Mutating an antibody Fv against an EF-hand domain-containing protein

The target is an EF-hand domain-containing protein, or possibly one domain of it, with this sequence: MNKMYNLYNSNKEPVVVVSRNIDGQYHIKGLDNTQLAHINRTTDDIEEFKSTFNLLSFEELGQIDLTELLDF

The site consists mainly of strands and loops, with a small helical contribution. Facing it is the starting Fv: VH: QVQLQESGPGLVKPSETLSLTCTVSGFSISNYFHHWVRQAPGKGLEWLGVIFGTGVSQYNTPFTSRLTISVDTSKNQFSLKLSSVTAADTAVYYCARGDPWYMDHWGQGTLVTVSS VL: EIVLTQSPDFQSVTPKEKVTITCRASQSITKYLHWYQQKPDQSPKLLIKHASQLESGIPSRFSGSGSGTDFTLTINSLEAEDAATYYCQQSYSELPTFGQGTKLEIK

Predicted structure:
């Protein structure tokens, strides 16, 4: 699993970058020109952050597209 | 003013470790994403990896077993080590500051030649 | 991996002409496409970020457009100093990739 990755909103736009520290902490920095640009925080619960802001990883976006293709 | 400068040996023997340092000034190294990009002679740009100023790094897939990027905030430096080099690693190596995934400032580049 | 394909690979151009360079992405990258200029024996320099935002200090003859998969860099009245190789680069994924480059030479 990547130590550094984007999270994407429901419009499939990247909004934050996450850096996973060795100690189990995550640094979350908002991308410029996004609704989350102000975010600069650390958390030990990245899944809570993802759920709160309705965010997906790049791989999760690809999973959704594959599911739609298979269900035609 | 934002400045980055690469340093290190220009000649490395095959199978040894290529080691470069980027010295930065004009910004807080711990708040930014620091990239290494290389360019083989006459070829295009190849992204190698990145480190966030707190020490978290990520590498391009072909390099995950050979590449280490590190940061020393007390010296305003970040570094690249590429192990087990071959002639295919001959390139100009650039350090760059990222925001976070595009590079808004680049060093001047340093040629590293891998030769017997 | 998101592949970026530039066109053309090479173009010989006359000063004062309008020059257009294209970049096509293998999947939608929304607006997360950037353009760099690399003059001979120099490091790359950021020209345009986020498809169309001109970087500070870059001449207004440079402009960018596009979204999704198709992007264009335009030099509206070419100057001799614009002879360089131009690269597109995507920041949509956490694996940055570059186009293969477009070399412009002055006739």
């Amino acid at each position: 699993m990547n130590k550094m990755y984007n999270l994407y909103n429901s419009n499939k736009e990247p909004v934050v970058v996450v850096s996973r520290n060795i100690d189990g902490q995550y640094h979350i920095k908002g991308l410029d020109n996004t609704q989350l640009a102000h975010i600069n925080r650390t958390t030990d619960d990245i899944e809570e952050f993802k759920s709160t802001f309705n965010l997906l990883s790049f791989e999760e976006l690809g999973q959704i597209d594959l599911t739609e293709l298979l269900d035609f | 003013q934002v400045q980055l400068q690469e340093s290190g040996p220009g000649l490395v023997k095959p199978s040894e470790t290529l080691s470069l340092t980027c010295t930065v000034s004009g910004f807080s190294i711990s708040n930014y994403f620091h990239h290494w990009v290389r360019q083989a002679p006459g070829k295009g740009l190849e992204w190698l990896g990145v480190i966030f100023g707190t020490g978290v790094s990520q590498y391009n897939t072909p390099f995950t077993s050979r590449l280490t990027i590190s940061v020393d905030t007390s010296k305003n430096q970040f570094s690249l080590k590429l192990s087990s080099v071959t002639a295919a690693d001959t390139a100009v190596y650039y350090c760059a500051r990222g925001d976070p995934w595009y590079m808004d400032h680049w060093g001047q580049g340093t040629l590293v030649t891998v030769s017997s | 991996e998101i592949v970026l394909t530039q066109s053309p690979d090479f173009q010989s151009v006359t000063p004062k002409e309008k020059v257009t360079i294209t970049c096509r992405a293998s999947q939608s990258i929304t607006k997360y496409l950037h353009w760099y200029q690399q003059k001979p024996d120099q490091s790359p320099k950021l020209l345009i970020k986020h498809a169309s935002q001109l970087e500070s200090g870059i001449p207004s003859r440079f402009s960018g457009s596009g979204s999704g998969t198709d992007f264009t860099l335009t030099i509206n009245s070419l100057e001799a100093e614009d002879a360089a190789t131009y690269y597109c680069q995507q920041s949509y994924s956490e694996l940055p990739t570059f186009g293969q480059g477009t070399k412009l030479e002055i006739k």

Numbering is sequential along each chain. Antibody residues are marked VH or VL, and all others belong to the target. In the starting model, VH covers Met4, Val17, His27 and Leu31, while VL lies against Tyr5, Tyr8, Pro14 and Phe58. Both chains hydrogen-bond to Asn6.

All structures here are computed, and each effect is judged from the modelled interface rather than measured. Every mutant is built on and compared with the template, the best design so far.

1. VH Phe33→Ser replaces a CDR-H1 ring that rests against Met4, Val17 and Lys29. The mutant is a far poorer predicted binder, and the template stays. The complex cannot be modelled reliably, so there are no new contacts to inspect. A small polar serine probably leaves this largely hydrophobic patch uncovered.

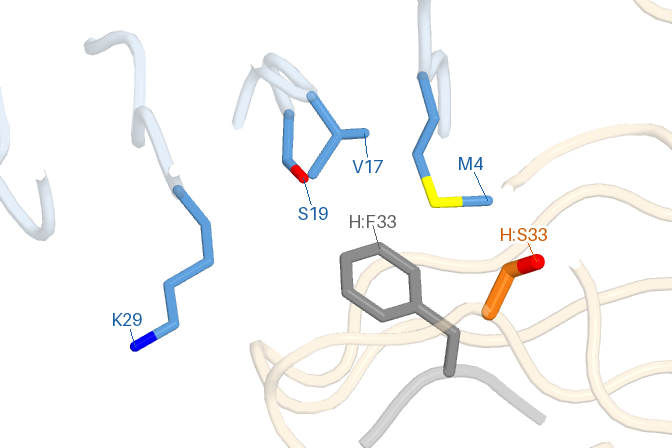
VH Phe33→Ser, with the old side chain in gray, the new one in orange, and target Met4, Val17, Ser19 and Lys29 in blue. Only one of the repeated predictions is pictured each time, with dashes for its possible hydrogen bonds; only those that persist from model to model count as bonds in the text.

2. VH Ser57→Met lengthens a CDR-H2 residue that only grazes Lys3. Predicted affinity decreases, so serine is kept. Methionine merely brushes Lys3 and Met4, while neighbouring VH Gln58 loses its hydrogen bonds to their backbone. The extra bulk seems to disturb the loop while adding little packing.

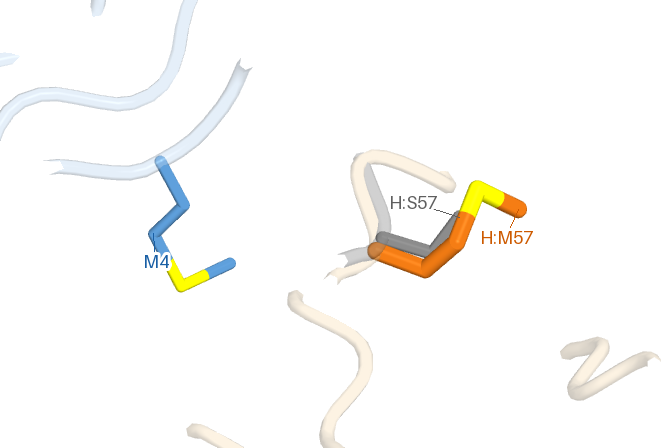
VH Ser57→Met beside target Met4.

3. VH Pro100→Lys / VL Lys31→His changes a CDR-H3 proline seated on Val17 and Leu31, and a CDR-L1 lysine in faint contact with Asn33. The predicted effect is strongly negative, and neither mutation is kept. No dependable binding arrangement emerges. Putting a flexible, charged residue on hydrophobic side chains is a plausible cause, but the two mutations are not separated.

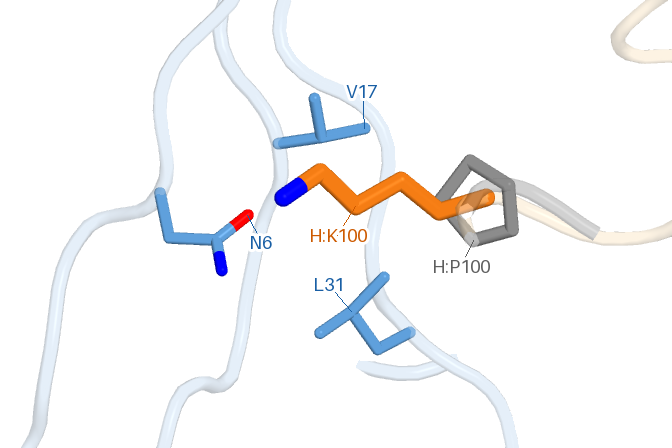
VH Pro100→Lys with target Asn6, Val17 and Leu31.

4. VL Glu94→Arg reverses the charge of a CDR-L3 residue lying against Tyr5. This is predicted to be highly deleterious, and glutamate remains. With the Fv's placement uncertain, contacts offer no explanation, though arginine's length or positive charge may be hard to accommodate.

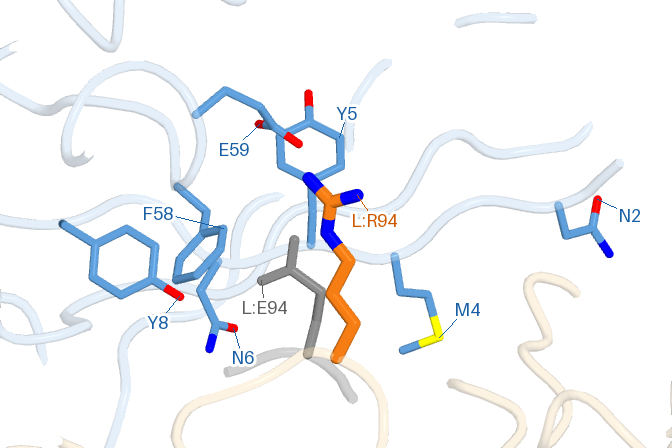
VL Glu94→Arg among target residues including Asn2, Tyr5, Asn6 and Phe58.

5. VH Phe52→Pro / VL Ser91→Thr alters a CDR-H2 ring that leans on His27 and a CDR-L3 serine that just reaches Asn6. Predicted affinity decreases sharply, and the pair is dropped. The model gives no trustworthy complex. Proline may remove packing and distort its loop, or the branched threonine may crowd its surroundings.

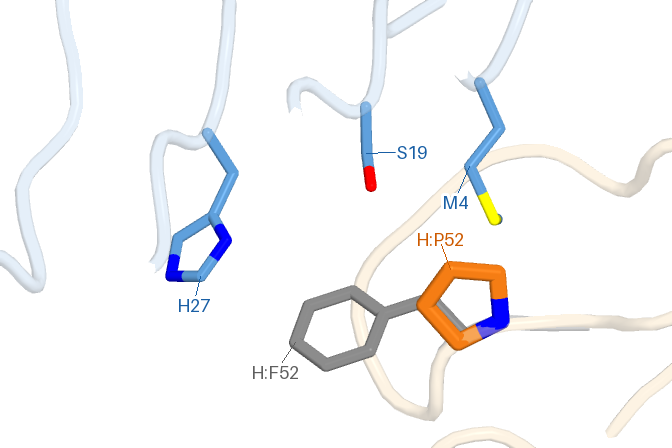
VH Phe52→Pro, overlaid on the template's pose, with target Met4, Ser19 and His27.

6. VH Trp101→Phe shrinks a CDR-H3 side chain that covers Met4 and Val17 and hydrogen-bonds to Asn6. The result is a much poorer predicted binder, so tryptophan stays. The mutant cannot be placed with confidence. Phenylalanine lacks the indole's hydrogen-bond donor, but nothing here establishes that as the cause.

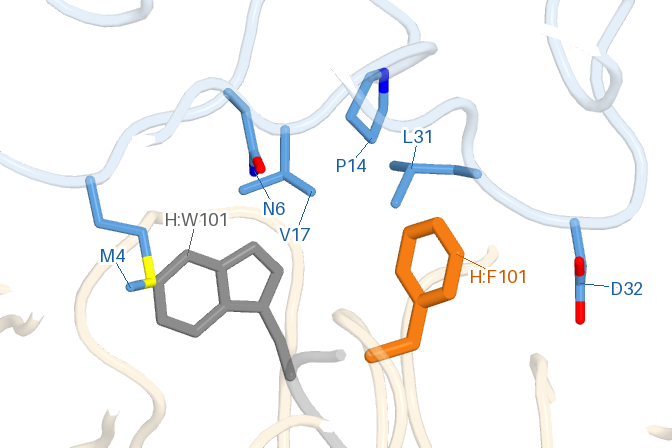
VH Trp101→Phe, overlaid on the template's pose, near target residues including Met4, Asn6 and Val17.

7. VH Gln58→Asn / VH Asp99→Glu makes two conservative changes. The glutamine contacts Asn2 and Met4 and hydrogen-bonds to the backbone of Lys3 and Met4, while the aspartate sits near the like-charged Asp32. The predicted effect is positive, and this mutant becomes the template. Asparagine makes the same contacts, glutamate is still near Asp32, and VH Phe33 slips off Lys29. These contacts do not explain the gain, and neither mutation can be credited alone.

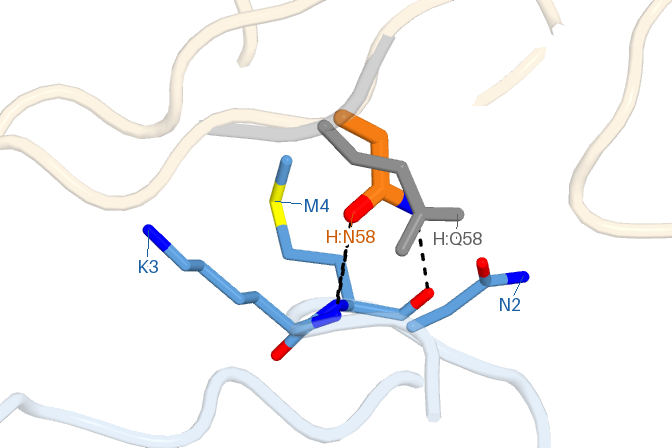
VH Gln58→Asn with target Asn2, Lys3 and Met4.

8. VH Val56→Tyr enlarges a CDR-H2 residue nestled among Lys3, Met4, Ser19 and Asn21. The mutation is predicted to be neutral and is not adopted. Tyrosine keeps Lys3 but trades the others for Arg20 and Ile22. Elsewhere, VH Val50 leaves Met4 and VL Thr30 meets Glu13. Gains and losses appear to cancel.

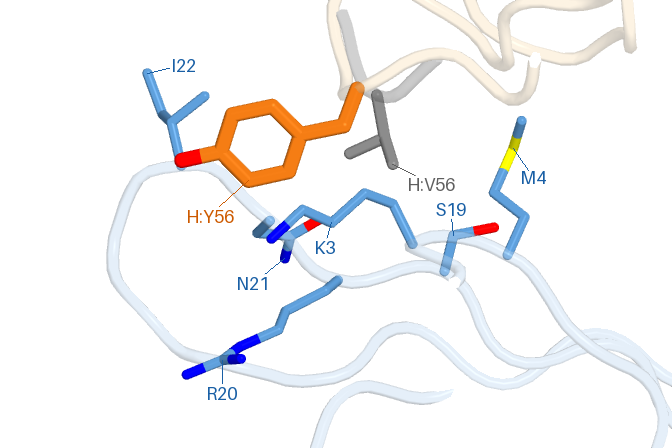
VH Val56→Tyr with target Lys3, Met4 and the stretch from Ser19 to Ile22.

9. VH Phe33→Met / VL His50→Ala replaces the ring over Met4 and Val17, along with a CDR-L2 histidine that skims Asn33. Predicted affinity decreases, leaving the template unchanged. Methionine holds only Met4, and alanine makes no lasting contact. VH Val50 also loses Met4, and VH Val56 loses Ser19 and Asn21. As with serine, losing the ring may loosen this patch, although the VL mutation could contribute.

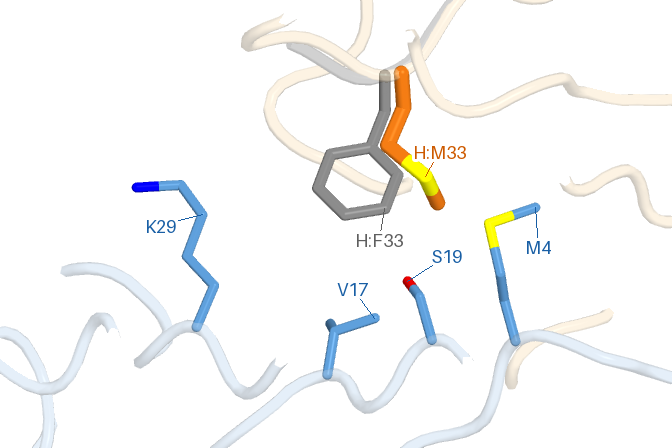
VH Phe33→Met facing target Met4, Val17, Ser19 and Lys29.

10. VH Asn31→Trp puts a large aromatic group at a CDR-H1 position that lightly touches Lys29. The mutant is a poorer predicted binder and is set aside. Tryptophan makes only glancing contact with His27, Lys29 and Asn40, so it probably remains too exposed to pay for its bulk.

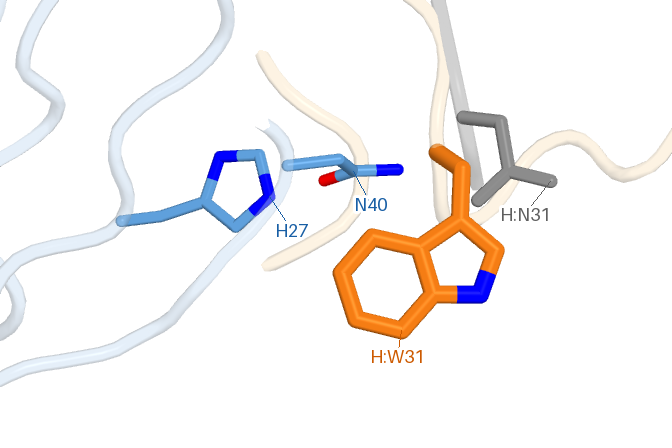
VH Asn31→Trp near target His27 and Asn40.

11. VL Ser93→His changes a CDR-L3 serine in marginal contact with Asn6, Tyr8 and Phe58. Predicted affinity increases, and histidine joins the template. Its ring settles against Phe58, which VL Gln27 now contacts too. Fuller coverage of this aromatic helix residue is the likely benefit.

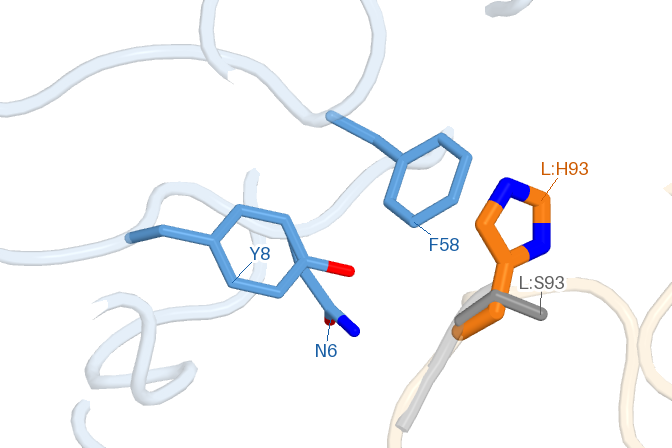
VL Ser93→His with target Asn6, Tyr8 and Phe58.

12. VL Tyr92→Val shortens a CDR-L3 residue that fits against Tyr8, Lys12, Pro14 and Phe58. Its backbone hydrogen-bonds to Asn6 and Tyr8, and its hydroxyl to the backbone of Lys12. The predicted effect is strongly negative, so tyrosine is retained. Valine preserves the bonds to Asn6 and Tyr8, but its side chain reaches only Pro14. VL Gln27 loses Phe58 and VH Val56 loses Asn21. New contacts elsewhere with Lys29 and Glu13 apparently cannot replace what the tyrosine supplies.

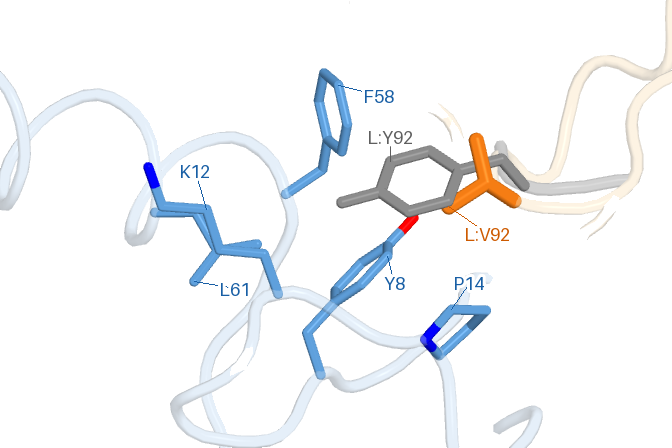
VL Tyr92→Val among target Tyr8, Lys12, Pro14, Phe58 and Leu61.

13. VH Asn58→Phe replaces an amide that, in the current template, only brushes Asn2 and Met4. The change is predicted to be deleterious and is discarded. Phenylalanine packs more closely against both, but VH Trp101 loses its packing against Asn6, VL Glu94 its hydrogen bond to the Asn6 backbone, and VL Gln27 its contact with Phe58. The ring may gain its local fit by shifting the wider interface.

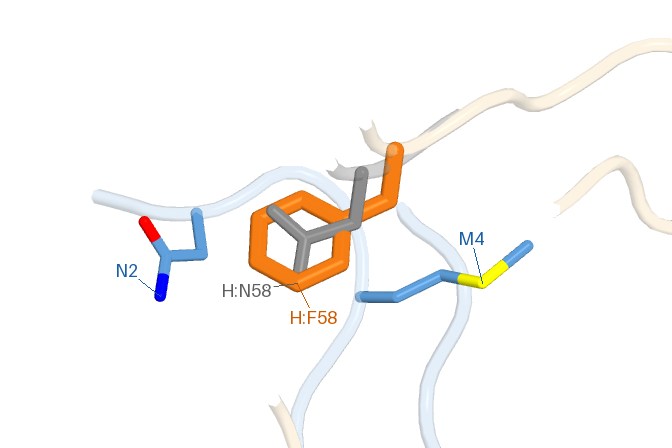
VH Asn58→Phe beside target Asn2 and Met4.

14. VL Tyr92→Phe / VL His93→Ile removes the hydroxyl bonded to the Lys12 backbone and the imidazole resting on Phe58. This is a poorer predicted binder, and the template stands. Phenylalanine keeps Tyr8, Pro14, Phe58 and its own backbone bonds but loses Lys12, while isoleucine still meets Phe58. VL Gln27 leaves Phe58 and VL Glu94 loses its Asn6 bond, although VH Tyr102 gains one to Asp32. The missing hydroxyl may matter, but its effect is not isolated.

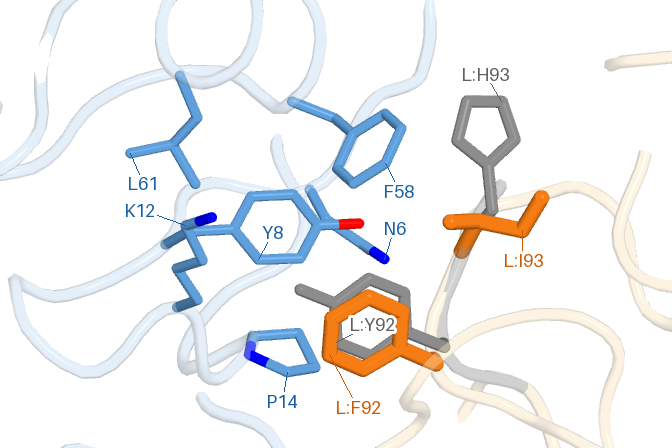
VL Tyr92→Phe / VL His93→Ile with target residues including Tyr8, Lys12, Pro14 and Phe58.

15. VL Ser91→Gln extends the serine that just reaches Asn6. Predicted affinity decreases, and serine stays. Glutamine hydrogen-bonds to Asn6 through both backbone and side chain, VH Tyr102 engages Asp32, and VL Tyr32 meets Leu31. However, packing is lost between VH Trp101 and Asn6, VL Gln27 and Phe58, and VL Glu94 and Tyr5. The added bonds seem to be worth less than the fit they displace.

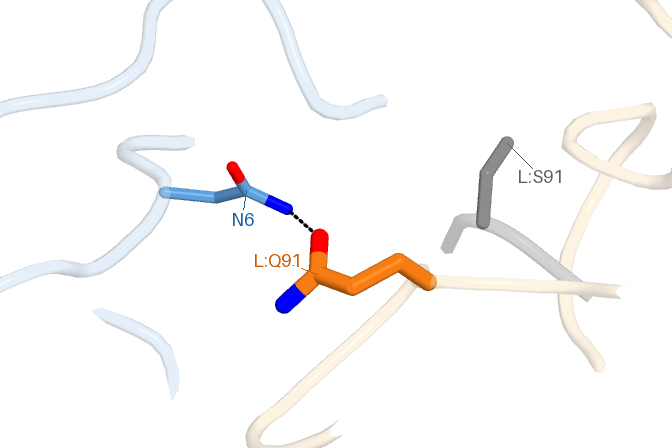
VL Ser91→Gln beside target Asn6.

16. VH Trp101→Gly removes the side chain that lies against Met4, Asn6 and Val17 and hydrogen-bonds to Asn6. The predicted effect is roughly neutral, and the template keeps tryptophan. Glycine has no stable target contact, but VH Phe33 regains Lys29 and VH Tyr102 bonds to Asp32. A more flexible loop may compensate in a way that phenylalanine, tested on an earlier template, does not allow. The indole's contacts therefore look dispensable in this setting.

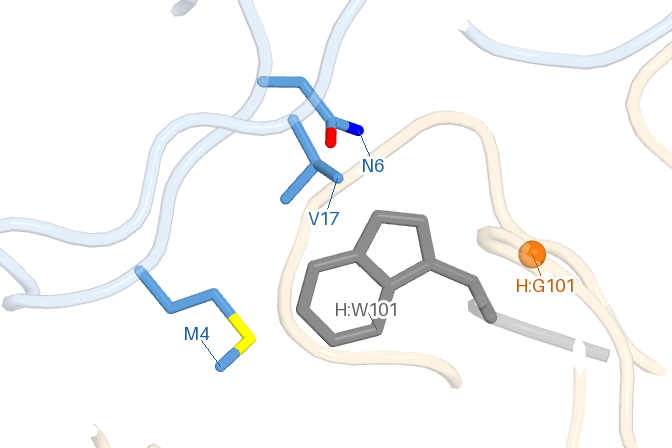
VH Trp101→Gly with target Met4, Asn6 and Val17.

17. VL Tyr32→Asn exchanges a CDR-L1 ring lying on Pro14 for a small amide. The mutant is a better predicted binder and becomes the template. Asparagine still contacts Pro14, VH Phe33 recovers Lys29, and both VH Tyr102 and VL His50 hydrogen-bond to Asp32. The smaller residue may let neighbouring loops settle closer to the target.

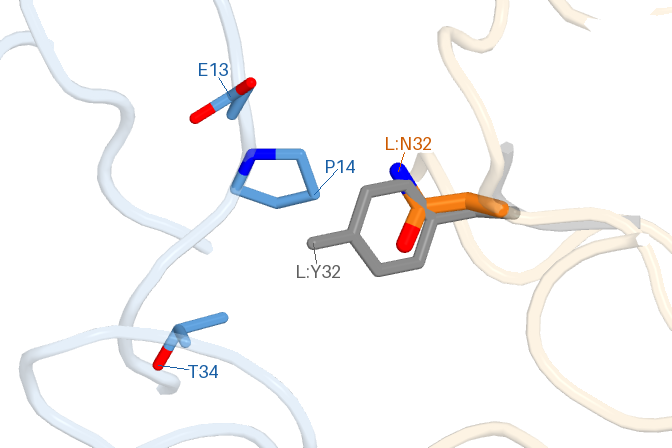
VL Tyr32→Asn near target Glu13, Pro14 and Thr34.

18. VH Asn58→Gln / VL Glu94→Leu restores glutamine where asparagine now rests on Met4, and replaces a glutamate that contacts Tyr5 and bonds to the Asn6 backbone. Predicted affinity is about unchanged, so neither is carried forward. Glutamine hydrogen-bonds to Asn2 and to the backbone of Lys3 and Met4. Leucine gives up Tyr5 and Asn6 for Asn2, and VH Trp101 loses its packing against Asn6. The mutations may offset each other, or each may matter little.

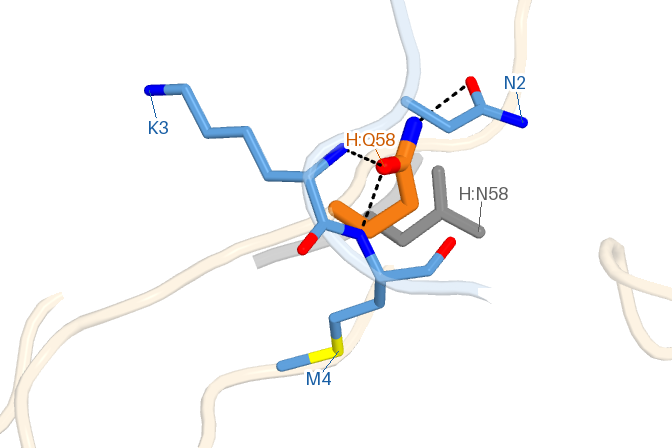
VH Asn58→Gln facing target Asn2, Lys3 and Met4.

The best design overall is mutant 17, which carries VH Gln58→Asn / VH Asp99→Glu / VL Tyr32→Asn / VL Ser93→His. It is a far better predicted binder than the starting Fv, and its interface is modelled with confidence. Its sequence is: VH: QVQLQESGPGLVKPSETLSLTCTVSGFSISNYFHHWVRQAPGKGLEWLGVIFGTGVSNYNTPFTSRLTISVDTSKNQFSLKLSSVTAADTAVYYCARGEPWYMDHWGQGTLVTVSS VL: EIVLTQSPDFQSVTPKEKVTITCRASQSITKNLHWYQQKPDQSPKLLIKHASQLESGIPSRFSGSGSGTDFTLTINSLEAEDAATYYCQQSYHELPTFGQGTKLEIK

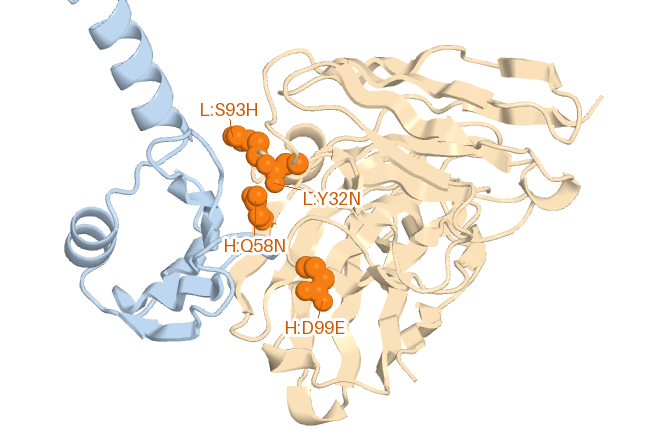
The whole final complex, with the target in pale blue, the Fv in pale orange, and side chains that differ from the start as orange spheres.

Against this target, the predictions favor hydrophobic cover over Met4, Val17, His27 and Leu31, supplied by aromatic VH Phe33 and VH Phe52 and compact VH Pro100. The evidence is most direct for VH Phe33, since the other two are mutated only in pairs. VH Trp101 shares this surface, but its role is ambiguous: glycine is tolerated, whereas phenylalanine, on the starting template, is not.

In VL, they favor tyrosine at position 92, with its ring among Tyr8, Pro14 and Phe58 and its hydroxyl on the Lys12 backbone. VL His93 adds a ring against Phe58, and the small, polar VL Asn32 keeps Pro14 while neighbours bond to Asp32. An amide suits VH position 58, with VH Asn58 and VH Glu99 supported only as a pair.

The predictions argue against stripping the rings from VH Phe33 or VL Tyr92, placing arginine at VL position 94, or adding bulk at VH positions 31, 57 and 58 or VL position 91. They favor new contacts that leave the surrounding packing and hydrogen bonds intact.